The binder covers a mixed surface on the N-terminal domain of glutathione S-transferase U25 from Arabidopsis thaliana. One part is helical, with nonpolar side chains bordered by charged ones, and the other is made of loops that carry aromatic rings.

Target sequence: DEVILLDFWPSMFGMRTRIALEEKNVKFDYREQDLWNKSPILLEMNPVHKKIPVLIHNGNPVCESLIQIEYIDEVWPSKT

The starting design is a helical minibinder of 75 residues: QILRYLRRVAFMGRQKLYMLEFKPPEHVKSRVDERDIQRLASIARRIISAAERGDYRETERLIEEYERLFDEVFQ

Predicted starting complex, target first:
Amino acid sequence: DEVILLDFWPSMFGMRTRIALEEKNVKFDYREQDLWNKSPILLEMNPVHKKIPVLIHNGNPVCESLIQIEYIDEVWPSKT
Amino acid sequence: QILRYLRRVAFMGRQKLYMLEFKPPEHVKSRVDERDIQRLASIARRIISAAERGDYRETERLIEEYERLFDEVFQ
Repeated sequence: DEVILLDFWPSMFGMRTRIALEEKNVKFDYREQDLWNKSPILLEMNPVHKKIPVLIHNGNPVCESLIQIEYIDEVWPSKT
Repeated sequence: QILRYLRRVAFMGRQKLYMLEFKPPEHVKSRVDERDIQRLASIARRIISAAERGDYRETERLIEEYERLFDEVFQ
């Protein structure tokens, strides 16, 4: 599985998703975003709000940190 | 549920927050005051401490304080 997280290191929203992934022992590619110069992938994957965090799983974006946490629980359920 | 998440922040965030060091990358240093970074770091440590004590109302208040300062600093 390919798991990418578009994030910004001091964001409390991104921290929620980072902690969820780490708790499930999911290997992911952390991609630090420049909020003053938003990357093309960020604009493509979250075009409505253009915000981090964005969880990309096998090319499919999941936006909003609380939705990401629920998604992670569903996809990797037994690692509590 | 946000409260269950906050409790997990205390368990997992201690290692991750302390290991992160709140060290801004170069592109951030030219745009923000180091004092504001240290204020955010201070609140983050207080969040962890409150969550460890089981004081989840204080934890939630501190997260809101962090988010307000975050918005002011990074606009």

At the outset, binder helix 1 lies against target M15, R16, I19, E22 and E23. The following loop and helix 2 meet target F8, W9 and W36, while helix 4 runs across target P10, S11 and M12. All structures and effects on binding described here are computed, not measured.

## Design 1: positions 32 and 67

Changing V to F at position 32, in a loop, and E to F at position 67, in helix 4, makes predicted affinity far lower. Binder V32 rests on target W36 beforehand, and E67 forms a salt bridge with target R16. The variant cannot be placed reliably, so its contacts are unknown. Either the lost charge or the added bulk could be responsible. The starting sequence remains the working design.

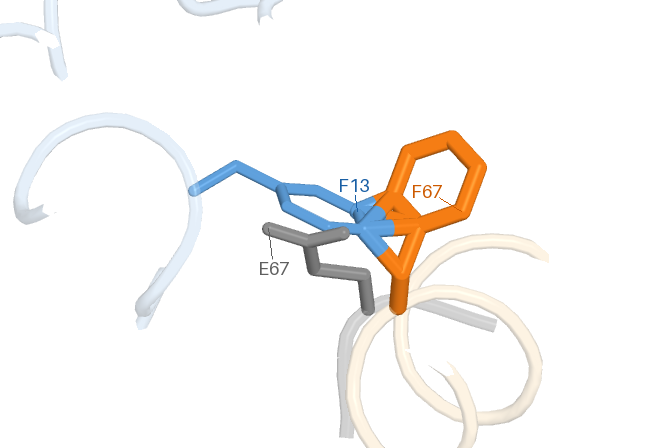
E to F at position 67 near target F13, with the old binder overlaid on the new pose, the old side chain in gray, the new in orange and the target in blue. Here and below, any dashes link polar atoms that lie close in one sampled model; only those that persist from model to model count as bonds in the text.

## Design 2: positions 13 and 66

Predicted affinity is lower with G to M at position 13, in helix 1, and Y to V at position 66, in helix 4. Binder G13 has no consistent partner, whereas Y66 lies against target P10 and M12 and hydrogen-bonds to the P10 backbone. A valine side chain cannot make that bond, but without a dependable model of the new complex, neither change can be singled out. Both are dropped.

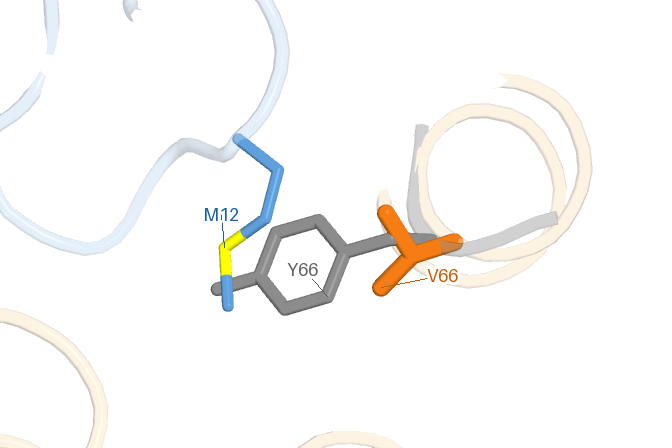
Y to V at position 66 near target M12, with the old binder overlaid on the new pose.

## Design 3: position 31

R to H at position 31, in helix 2, leaves predicted affinity about the same. Both side chains lean on target W36, as flat groups readily do on an indole ring. Some helix 1 contacts rearrange, with no evident net benefit, and the working design keeps R31.

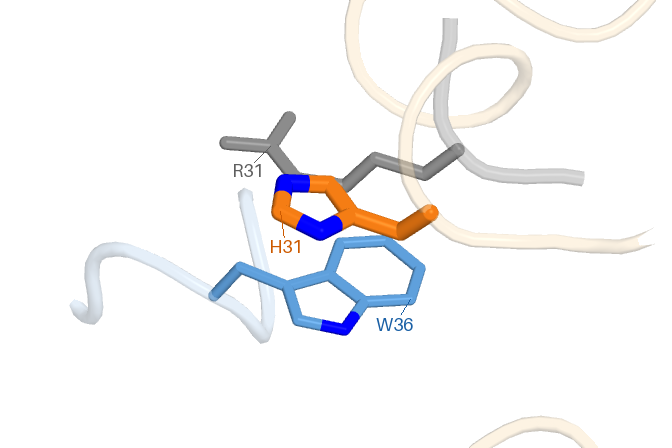
R to H at position 31 beside target W36.

## Design 4: positions 28 and 67

With V to I at position 28, in helix 2, and E to L at position 67, predicted affinity is probably lower. Binder I28 retains valine's contact with target F8 and adds target W9 and W36. L67 exchanges the salt bridge to target R16 for packing against target M12 and F13. The extra nonpolar contact may not repay the loss of glutamate, though the two effects are not separated. Neither change is kept.

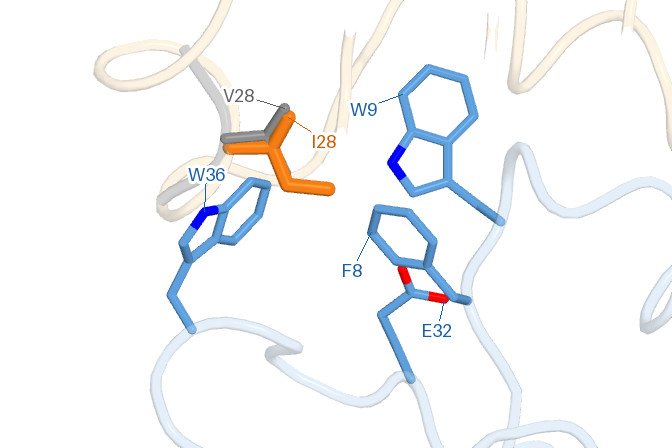
V to I at position 28 among target F8, W9, E32 and W36.

## Design 5: positions 9 and 24

Changing V to F at position 9, in helix 1, and P to Y at position 24, in the following loop, makes predicted affinity far higher. Binder V9 only grazes target I19, while F9 reaches target M12, M15 and I19. Y24 sits against target W9, as the proline did.

The binder also shifts on the surface. Its R4 and R8 form salt bridges with target E23 and E22, respectively, and its K16 leaves E22. This comparison alone cannot assign the gain to either change. Both enter the working design.

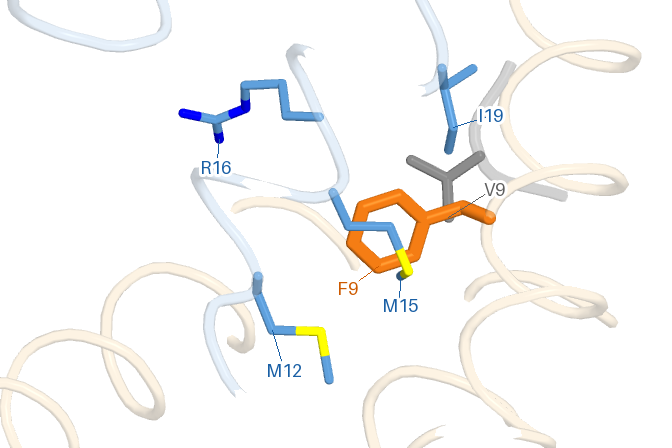
V to F at position 9 with target M12, M15, R16 and I19.

## Design 6: position 31

Predicted affinity is essentially unchanged by R to K at position 31. Lysine preserves the positive charge and the contact with target W36, so it plausibly does the same job as arginine. The change is not carried forward.

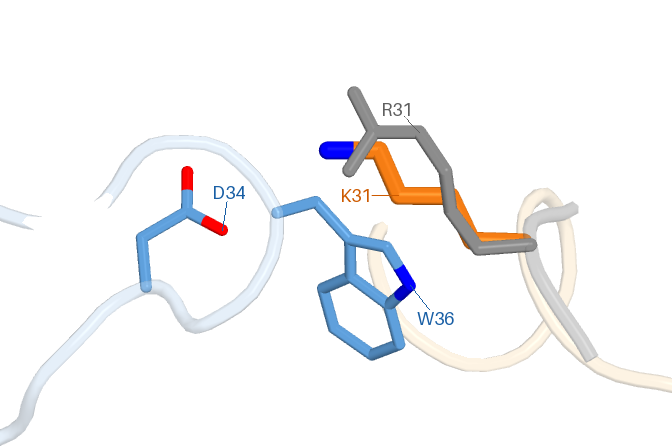
R to K at position 31 near target D34 and W36.

## Design 7: position 74

F to T at position 74, in helix 4, gives lower predicted affinity. The phenyl ring touches target F8, P10 and W36, whereas threonine touches target L35 and W36. A small polar side chain seems unable to span this nonpolar patch, and F74 stays.

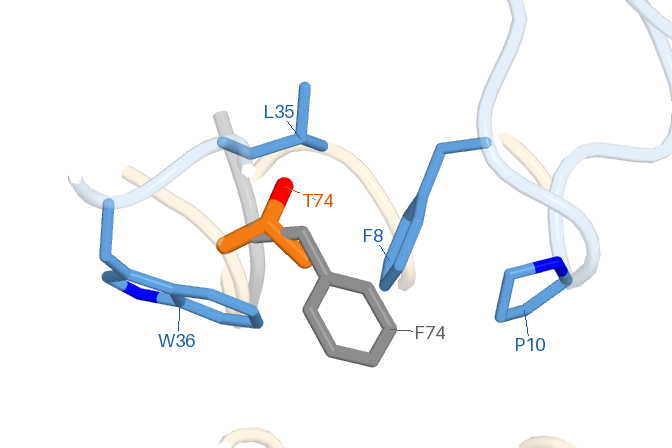
F to T at position 74 with target F8, P10, L35 and W36.

## Design 8: position 71

After D to E at position 71, in helix 4, predicted affinity holds about steady. Either acid forms a salt bridge with target K51. The longer glutamate also packs against that lysine, apparently to little effect, so the working design retains D71.

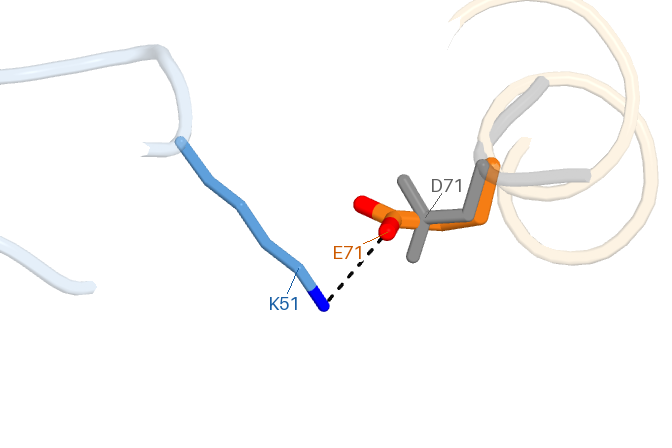
D to E at position 71 beside target K51.

## Design 9: positions 12 and 31

Together, M to W at position 12, in helix 1, and R to W at position 31 leave predicted affinity much as it is. Binder M12 contacts target M15, R18 and I19, and of these its replacement keeps only M15. Binder W31 still meets target W36. The larger rings find no new partners, and neither is adopted.

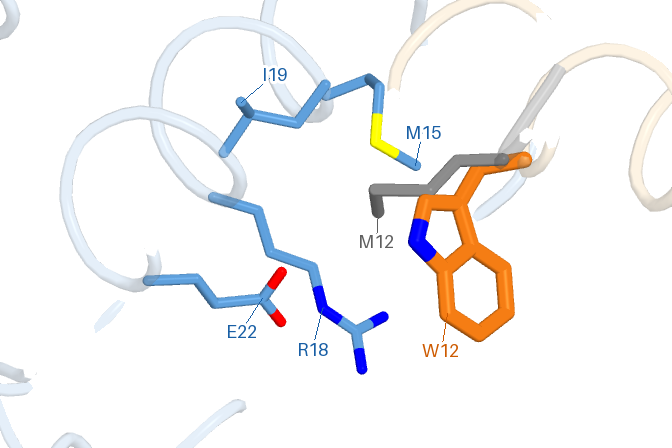
M to W at position 12 with target M15, R18, I19 and E22.

## Design 10: position 24

Predicted affinity is higher with Y to L at position 24. Both residues lie against target W9, so that contact does not itself explain the gain. Leucine may fit the indole better or let the loop settle differently: binder V28 gains contact with target F8, and E67 with target S11. L24 joins the working design.

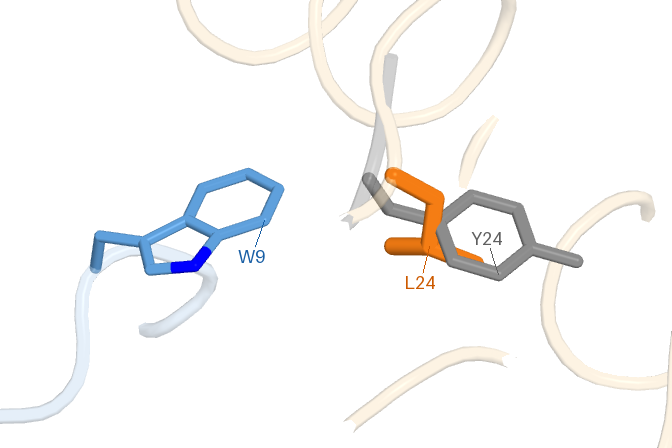
Y to L at position 24 beside target W9.

## Design 11: position 67

E to L at position 67, now made alone, gives far lower predicted affinity. In the working design, E67 hydrogen-bonds to target S11 and to the backbone of target M12 and F13. Backbone NH groups at the start of a helix are good partners for a carboxylate, and a leucine side chain cannot accept their hydrogen bonds. This is a likely reason for the drop, although no trustworthy arrangement emerges for the variant. E67 is retained.

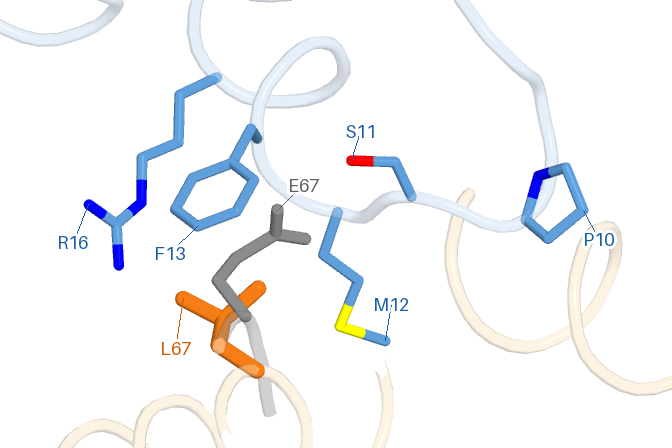
E to L at position 67 with target P10, S11, M12, F13 and R16.

## Design 12: position 31

In the current working design, R to H at position 31 again makes little difference to predicted affinity. Histidine maintains the contact with target W36, while other contacts come and go elsewhere. Every residue tried here reaches that ring, which may explain the tolerance. Arginine remains.

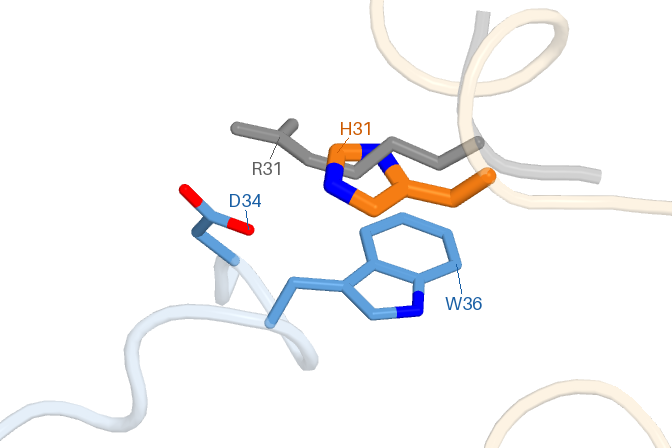
R to H at position 31 near target D34 and W36.

## Design 13: position 66

With Y to W at position 66, predicted affinity is far lower. Tryptophan still hydrogen-bonds to the backbone of target P10 and touches target M12, so local contacts do not account for the result. Farther away, binder K16 loses target W9, V28 loses target F8, and E64 loses its salt bridge with target R16. The larger ring may disturb how the whole binder sits. Y66 stays.

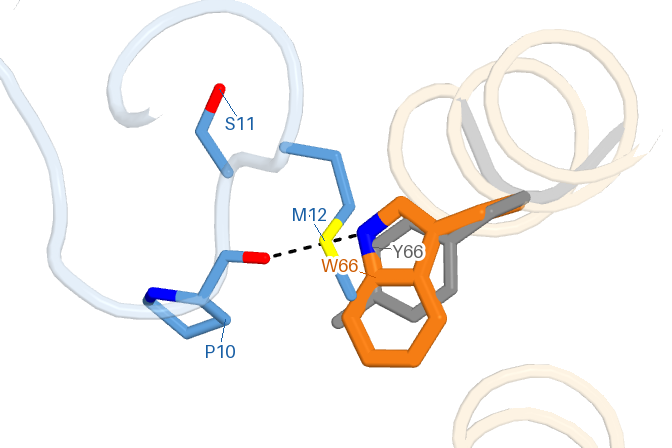
Y to W at position 66 with target P10, S11 and M12.

## Design 14: position 9

F to V at position 9 restores the starting residue, and predicted affinity is higher. Binder F9 touches target M12, M15, R16 and I19, while valine touches only M15. However, binder I63 now reaches target M12 and R16, and K16 hydrogen-bonds to the backbone of target S11. With L24 present, the smaller side chain may leave its neighbors room to approach. V9 is carried forward.

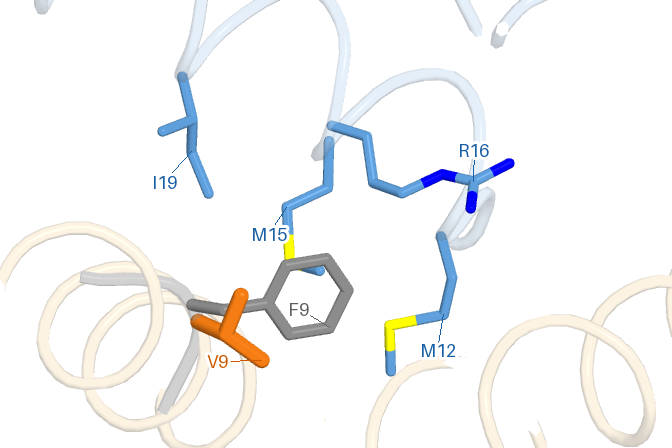
F to V at position 9 with target M12, M15, R16 and I19.

## Design 15: position 75

Q to W at position 75, the binder's C-terminus, yields far lower predicted affinity. Glutamine lies against target L35 and K51 and hydrogen-bonds to the backbone of target I52. Tryptophan extends the packing to target K38 and K50 but loses that bond, and binder E64 loses its salt bridge with target R16. Broader contact appears to be a poor trade for these polar interactions, and Q75 is kept.

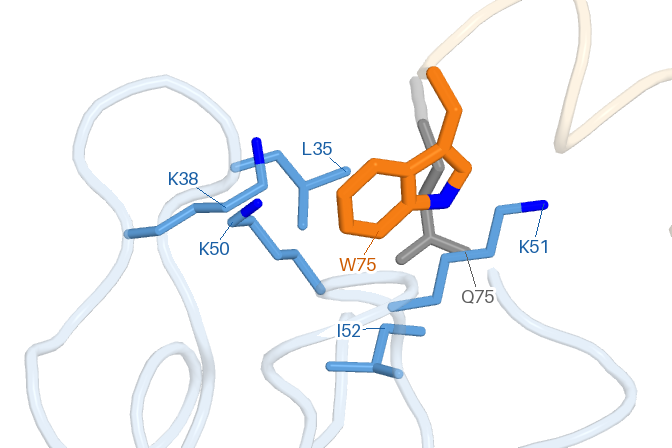
Q to W at position 75 among target L35, K38, K50, K51 and I52.

## What this target wants from a binder

The best design overall is design 14: QILRYLRRVAFMGRQKLYMLEFKLPEHVKSRVDERDIQRLASIARRIISAAERGDYRETERLIEEYERLFDEVFQ

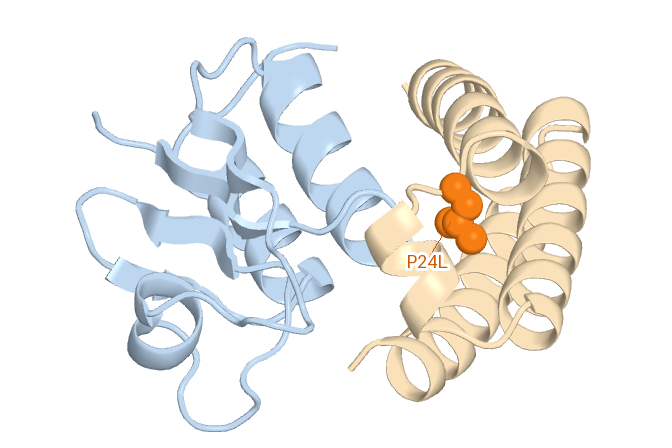
The whole final complex, with the target in pale blue, the binder in pale orange and the side chain that differs from the start as orange spheres.

Its predicted affinity is far higher than that of the starting design, yet the only net change is P to L at position 24. The predictions therefore favor leucine against target W9, over both proline and tyrosine.

Helix 4 carries much of the modelled interface. The predictions favor a glutamate at binder position 67 to accept hydrogen bonds around target S11, M12 and F13, a tyrosine at 66 against target P10, and a phenylalanine at 74 across target F8 and W36. Just beyond the helix, they favor a glutamine at 75 that bonds to the backbone of target I52. Either acid at 71 can pair with target K51.

On helix 1, valine is preferred to phenylalanine at position 9 when L24 is present. Binder R4 and R8 pair with target E23 and E22 in the model, though neither is varied here. Position 31 accepts several side chains against target W36.

The predictions argue against replacing binder E67 with a nonpolar residue, shrinking F74 to threonine, or placing tryptophan at 66 or 75. On this surface, they favor good fit and intact hydrogen bonds to the target backbone over added bulk.